# Single-residue edits to a nanobody against Exosporium protein C

The target is Exosporium protein C from Bacillota, possibly a single domain of it.

Target sequence: MALLNYNRSILTNEAYTSAIVLDDFDQLILQFGLFVPQSTNFVELLTTIGWTVTNVTPLEPDQPIIALTILQDGLVVASINQESIEDGSDTPLENLSTFQAVLTNVAAGHHVYQLFARNLQTSQGTITIIGPANISGKVIG

Starting nanobody, numbered sequentially along the chain: QLQLVESGGGLVQAGGSMRLSCAASRNIQYNPVGWHRQAPGKQRELVAKISVLRTGYADSVKGRFTISRDNTKNTVYLQMNSLKVEDTAVYYCAAHDFNPEYAYWGQGTQVTVSS

Structure prediction before any mutation:
């Protein structure tokens, strides 16, 4: 197997070099195009999003939840929901969400990949993407 | 640069209907788009929004307004039904591009609902 193509979208690779406040609706964070040269392939997607929470509601049992969704040509191909970690302090907590999706036999041609983010529980706290924020795609065949 | 142009505003009687259009200078099929409004002396407020995944509405318009898009025309619509005098405002569309920190705004279109 060989690497047939590669592309990426990088907003930042460092924490505290971005400040994107999420609401309860989809926000486009990262986008890139990737050409797939043959019909027999794997496409590996890898993304990392650093985020923090503030204004957490102390009396609720739920934590703020980030939702991260990767689309290929407008269709969902990967998603996660992640609760903020809790340490029992009043200080903001830094969180890191990283995940991979492996797609098989993606149609030959050009594809558009997007990563969207939103806060699923805005009443439970404020979610801010602080960095890193990046995504890459590899075509293997 | 992304340019947005609103059209379709005007005068309408209460209980009537109107459709606003937001024409984009290039393909925006993957960009989130929102309709906002600003009544005289009021702050601008979000009315409706659309992404590839879903639509969303302010409570004051839910059930009466519908956001949609026609990707072949690079246009986002706001269908407004059962209009009320309090819907009178300048309506703006806004879209985000590849930089999530920036929104592009149109010039606005006036909607006036008379009783």
């Amino acid at each position: 197997m060989a690497l047939l193509n590669y592309n990426r979208s990088i907003l930042t690779n460092e924490a505290y070099t971005s400040a994107i406040v999420l609401d309860d609706f989809d926000q486009l964070i990262l986008q890139f195009g990737l050409f797939v040269p043959q019909s027999t392939n794997f496409v590996e997607l890898l993304t990392t999003i650093g985020w923090t929470v503030t204004n957490v509601t102390p009396l609720e049992p739920d934590q703020p939840i980030i939702a991260l969704t990767i689309l290929q040509d407008g269709l969902v191909v990967a998603s996660i929901n992640q609760e903020s970690i809790e340490d029992g302090s009043d200080t903001p907590l830094e969180n890191l969400s990283t995940f991979q999706a492996v797609l098989t036999n993606v149609a030959a041609g050009h594809h558009v990949y997007q990563l969207f983010a939103r806060n699923l529980q805005t009443s439970q706290g404020t979610i801010t993407i602080i960095g890193p924020a990046n995504i890459s795609g590899k075509v293997i065949g | 640069q992304l340019q947005l142009v609103e059209s379709g505003g005007g005068l309408v009687q209460a209980g009537g209907s109107m459709r606003l259009s937001c024409a984009a200078s290039r393909n925006i099929q993957y960009n989130p788009v929102g309709w906002h409004r600003q009544a005289p002396g009021k702050q601008r407020e979000l009315v409706a929004k659309i992404s590839v995944l879903r639509t969303g509405y302010a409570d004051s318009v839910k059930g009466r307004f519908t956001i949609s898009r026609d990707n072949t025309k690079n246009t986002v619509y706001l269908q407004m039904n059962s209009l009320k005098v309090e819907d009178t405002a300048v309506y703006y569309c806004a879209a985000h591009d590849f930089n999530p920190e920036y929104a592009y705004w149109g010039q606005g279109t006036q909607v006036t609902v008379s009783s």

All structures and binding outcomes here are computed predictions, and none has been measured experimentally.

## 1. P32H

The edit P32H, in the binder's CDR1, is expected to hurt binding greatly. Proline rests against target L28 and F116, whereas the histidine variant cannot be placed on the target with confidence. A larger, polar ring probably fits poorly against these hydrophobic side chains.

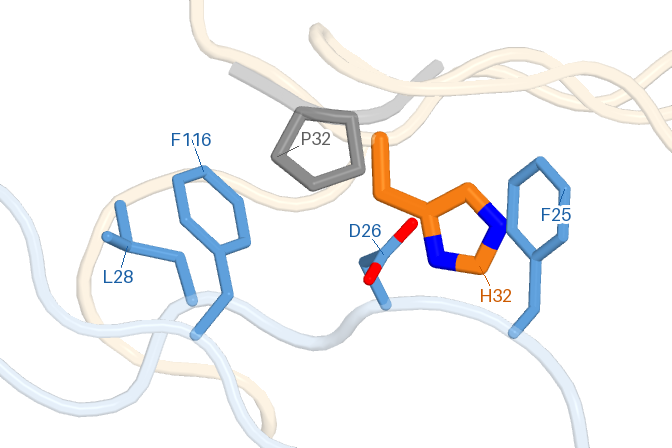
Close-up of P32H with the old side chain in gray, the new one in orange and target F25, D26, L28 and F116 in blue. The close-ups each come from a single predicted structure, whose polar contacts are dashed; the discussion ignores those that don't recur across predictions.

## 2. V52M

With V52M in CDR2, the nanobody is expected to be a weaker binder than the starting design. Valine touches target L71 and G74, and methionine leaves the binding position uncertain. Both are hydrophobic, so the cost may come from methionine's length and flexibility.

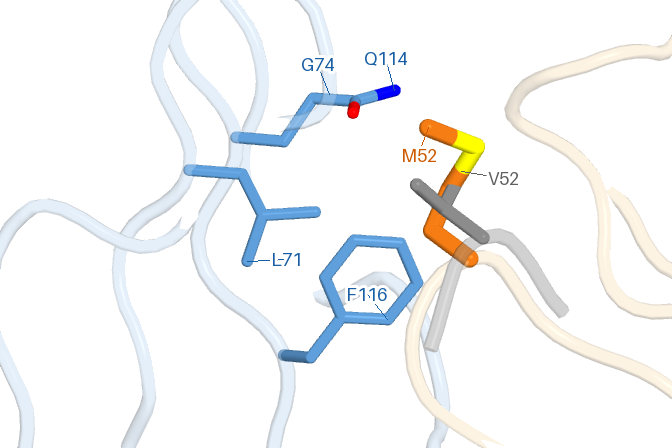
V52M with target L71, G74, Q114 and F116.

## 3. T55F

T55F, also in CDR2, is expected to hurt relative to the start. Threonine only grazes target F25, and phenylalanine does the same, so the added ring finds no substantial aromatic packing. The contacts do not explain the decline.

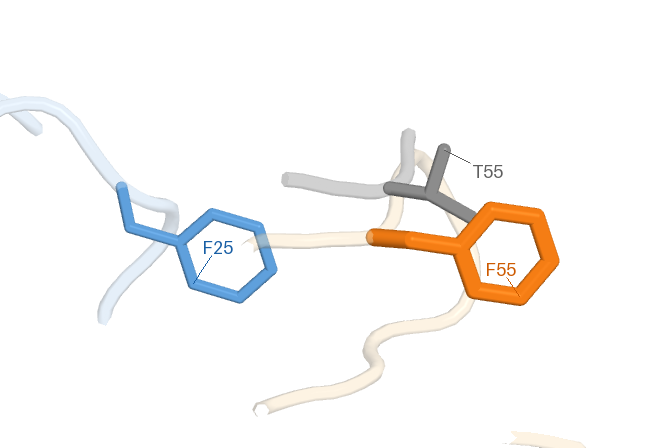
T55F beside target F25.

## 4. K49Y

The CDR2 edit K49Y is expected to give a much weaker binder than the start. Lysine forms salt bridges with target D23 and D24 and lies against F25. Tyrosine yields no dependable complex, probably because a neutral ring cannot replace a positive charge facing this acidic loop.

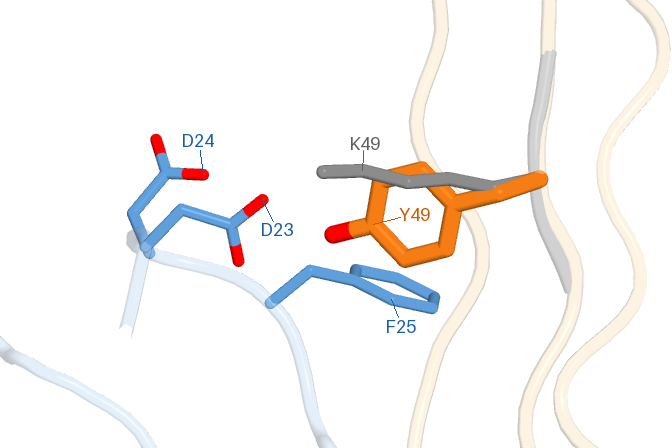
K49Y laid onto the earlier design's pose, with target D23, D24 and F25.

## 5. L53D

L53D, in CDR2 of the starting design, is expected to hurt severely. Leucine contacts target D26 and L71, while the aspartate variant has no reliable placement. Its carboxylate would likely be repelled by D26 and offer little to the hydrophobic L71.

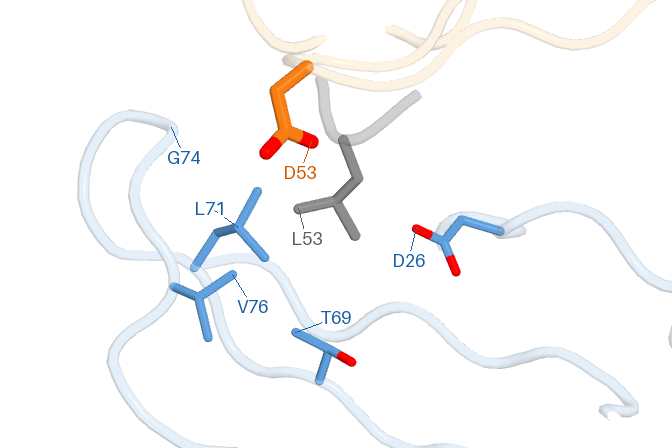
L53D among target D26, T69, L71, G74 and V76.

## 6. V52W

The V52W variant is expected to be a far weaker binder than the start. Valine's packing against target L71 and G74 gives way to an uncertain arrangement. Together with the smaller penalty for methionine, this suggests a site with limited room.

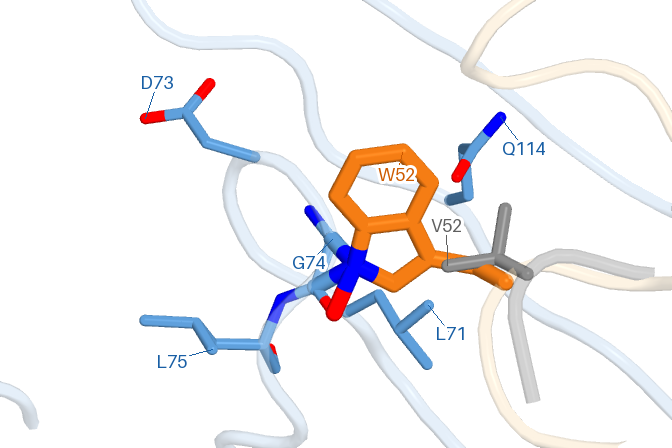
V52W with target L71, D73, G74, L75 and Q114.

## 7. K49N

Making K49N in the starting design is expected to hurt greatly. Asparagine cannot form lysine's salt bridges to target D23 and D24, and no trustworthy complex emerges. A small neutral residue and a large one both fare badly here, which points to a need for lysine's charge and perhaps its reach.

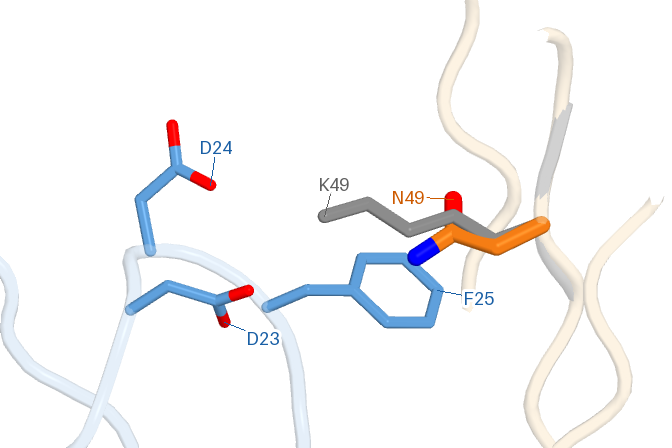
K49N superimposed on the earlier design's pose, with target D23, D24 and F25.

## 8. S51L

S51L in CDR2 is expected to make the starting design a much weaker binder. Serine sits against target F25 and D26 and hydrogen-bonds to D26. With leucine, the binder's position is unresolved. The missing hydroxyl, the extra bulk or both may be responsible.

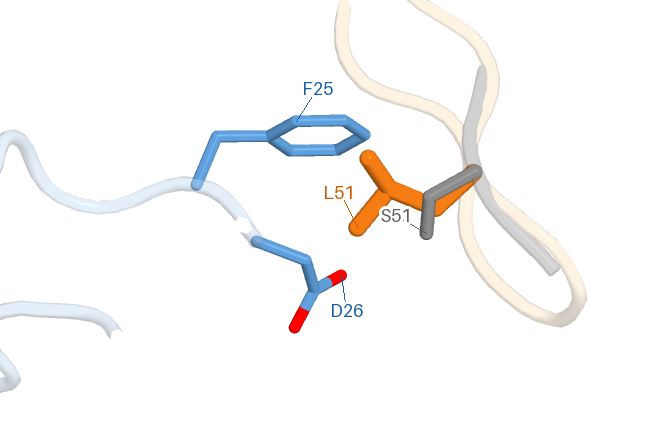
S51L laid onto the earlier design's pose, beside target F25 and D26.

## 9. L53K

L53K is expected to hurt badly, leaving the starting nanobody as the best design so far. Leucine's contacts with target D26 and L71 are replaced by no clear binding mode, although lysine might in principle pair with D26. Since both charges fare poorly, nonpolar packing is probably what this position supplies.

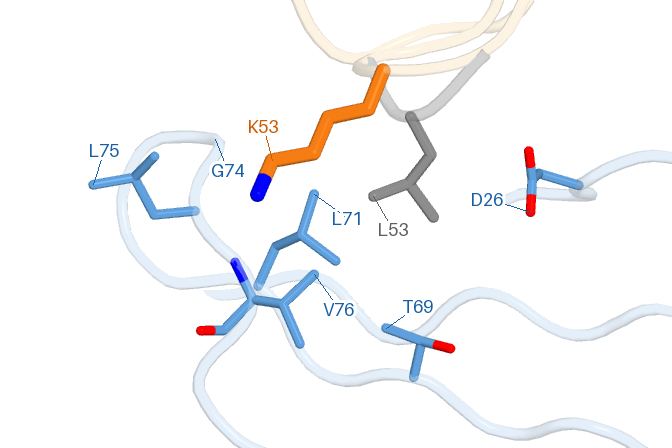
L53K superimposed on the earlier design's pose, with target D26, T69, L71, G74, L75 and V76.

## 10. H96N

H96N, in CDR3, is expected to help and is carried forward. Neither histidine nor asparagine makes a persistent target contact at this stage. Elsewhere, binder Y30, P32 and V52 lose their packing against target V112, L28 and G74, respectively. These contacts do not explain the gain, which may reflect a change in the shape of CDR3.

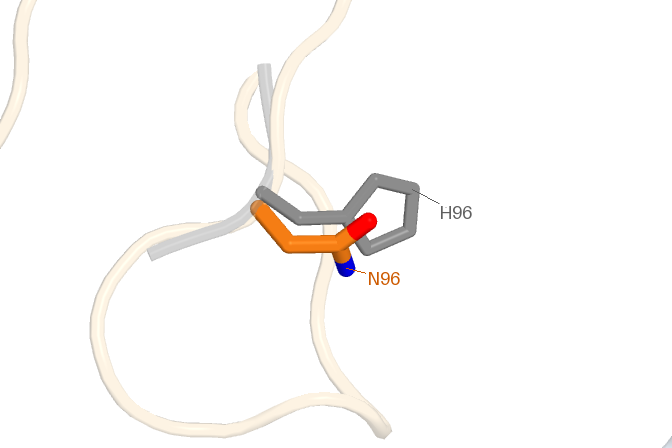
H96N, with no target residue near enough to be drawn.

## 11. F98N

Adding F98N in CDR3 is expected to give a stronger binder than H96N alone, so H96N/F98N becomes the best design so far. Phenylalanine only brushes target Q31, and asparagine has no lasting contact.

Binder P32 gains packing against target Q27, binder S51 gains a hydrogen bond to the backbone of target D26, and binder V52 now touches D26 too. Meanwhile, binder Y30 leaves target D73 and G74, and binder P32 leaves target F116. Removing a little-used aromatic ring may let the nanobody settle toward target D26 and Q27.

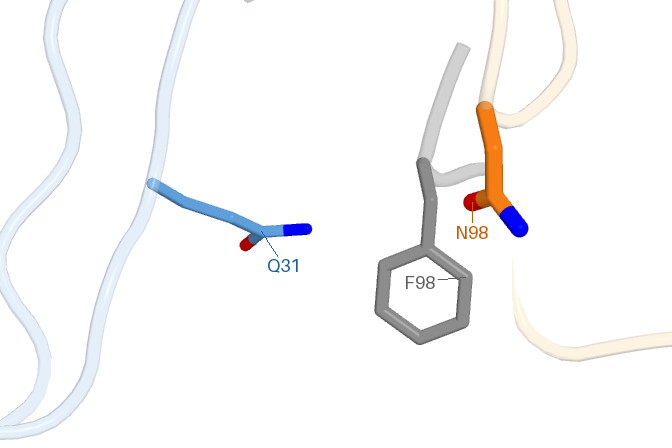
F98N beside target Q31.

## 12. P100G

The CDR3 edit P100G is expected to hurt greatly compared with H96N/F98N. Proline packs against target I20 and Q27. Glycine instead uses its backbone to hydrogen-bond with target Q27 and the backbone of L28.

Binder Y30 gains packing with target D73 and G74 and a backbone hydrogen bond to Q114, but binder P32, S51 and V52 lose the contacts that came with F98N. The new hydrogen bonds apparently cannot make up for these losses and for proline's packing and rigidity.

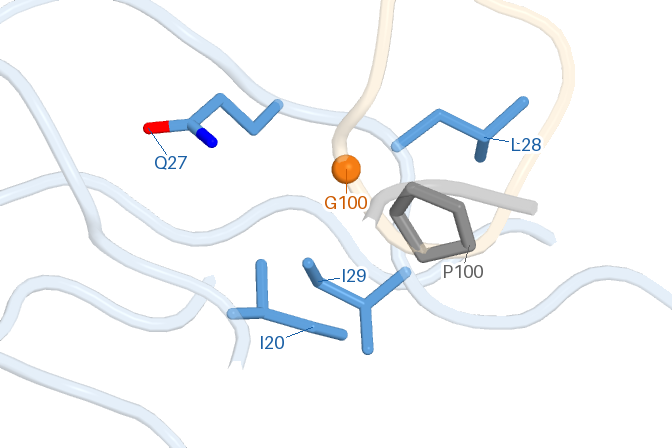
P100G with target I20, Q27, L28 and I29.

## 13. N96E

With N96E, the nanobody is expected to be a far weaker binder than the best design so far. Asparagine lightly touches target Q27, whereas glutamate hydrogen-bonds to the backbone of target L28. Binder Y30 gains contacts with target D73 and Q114, and binder P32 shifts from target Q27 to L28.

However, binder K49 loses its salt bridge to target D23, and binder S51 loses its packing against target F25. The longer, negative side chain may draw the binder away from the acidic loop.

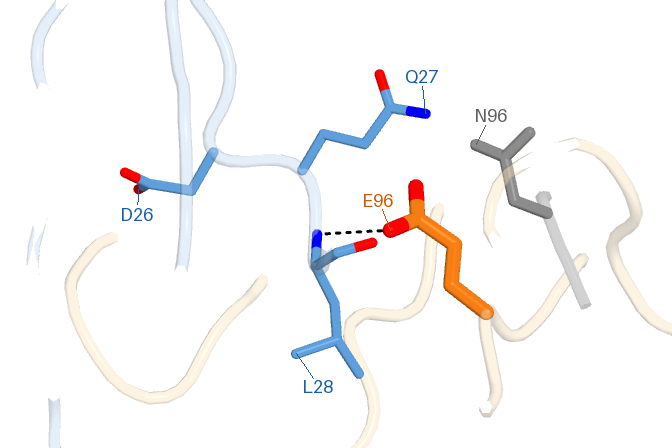
N96E with target D26, Q27 and L28.

## 14. P32L

P32L is expected to hurt the H96N/F98N design severely. Proline here lies against target Q27, and the leucine variant cannot be positioned reliably. Polar histidine and hydrophobic leucine are both costly, suggesting that proline's compact shape or constrained backbone matters more than polarity.

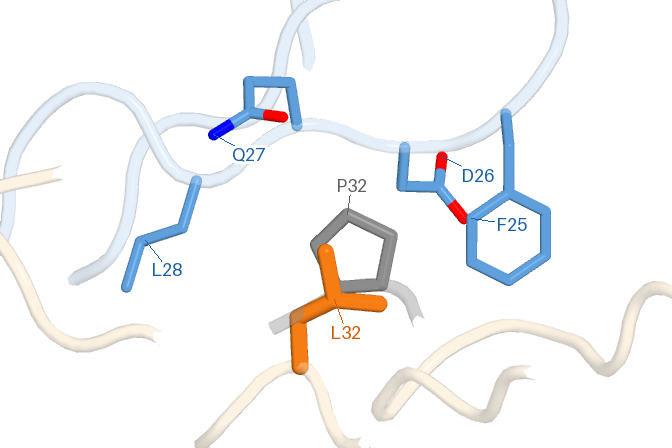
P32L with target F25, D26, Q27 and L28.

## 15. A103L

A103L, in CDR3, is expected to help when added to H96N/F98N, and it is kept. Neither alanine nor leucine contacts the target consistently, so the contacts leave the gain unexplained. The larger side chain might support the loop from within the nanobody.

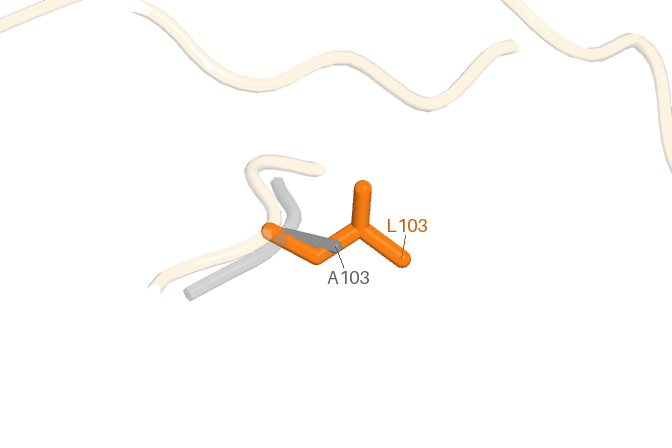
A103L, with no target residue close enough to be shown.

## The final design

The best design overall is H96N/F98N/A103L. It is expected to be a much stronger binder than the start, and its interface is predicted with confidence.

Final sequence: QLQLVESGGGLVQAGGSMRLSCAASRNIQYNPVGWHRQAPGKQRELVAKISVLRTGYADSVKGRFTISRDNTKNTVYLQMNSLKVEDTAVYYCAANDNNPEYLYWGQGTQVTVSS

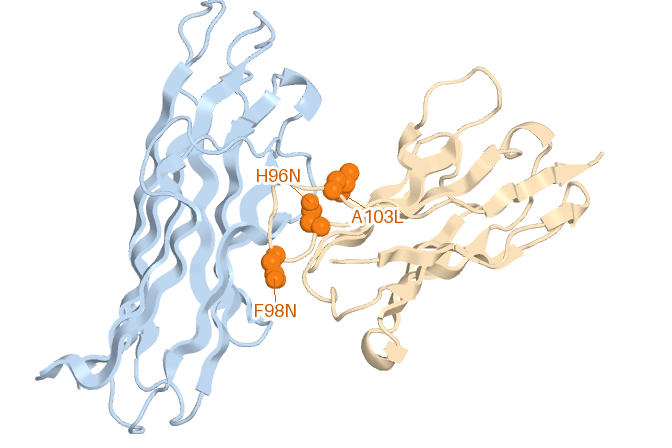
The whole final complex, with the target in pale blue, the binder in pale orange and the H96N/F98N/A103L side chains as orange spheres.

## What this target wants from a binder

The predictions favor a CDR2 matched to the target's loop from D23 to D26. In the final design, binder K49 forms a salt bridge with target D23, and the small hydroxyl-bearing S51 hydrogen-bonds to target D26. Both also lie against target F25. Beside them, moderately sized aliphatic residues are favored: binder V52 meets target D26, L71 and F116, and binder L53 meets target D26 and V76. Binder R54 adds a salt bridge to target D26 despite the nearby positive charge of target R118, though no variant tests it.

In the other loops, the predictions favor proline at binder position 32, against target Q27, and at position 100, against target I20, Q27 and I29. Position 96 does best with the small, neutral asparagine, which hydrogen-bonds to target Q27 in the final complex. Binder Y30 touches target Q114, and binder E101 hydrogen-bonds to target S18 and the backbone of A19, but both are untested. Asparagine at 98 and leucine at 103 appear to help indirectly.

The predictions disfavor removing the charge at binder position 49, adding bulk at 32, 51, 52 or 55, placing either charge at 53, and using glutamate at 96 or glycine at 100. The latter two edits add hydrogen bonds yet are expected to weaken binding greatly, which suggests that preserving contact with the acidic loop matters more than gaining a bond elsewhere.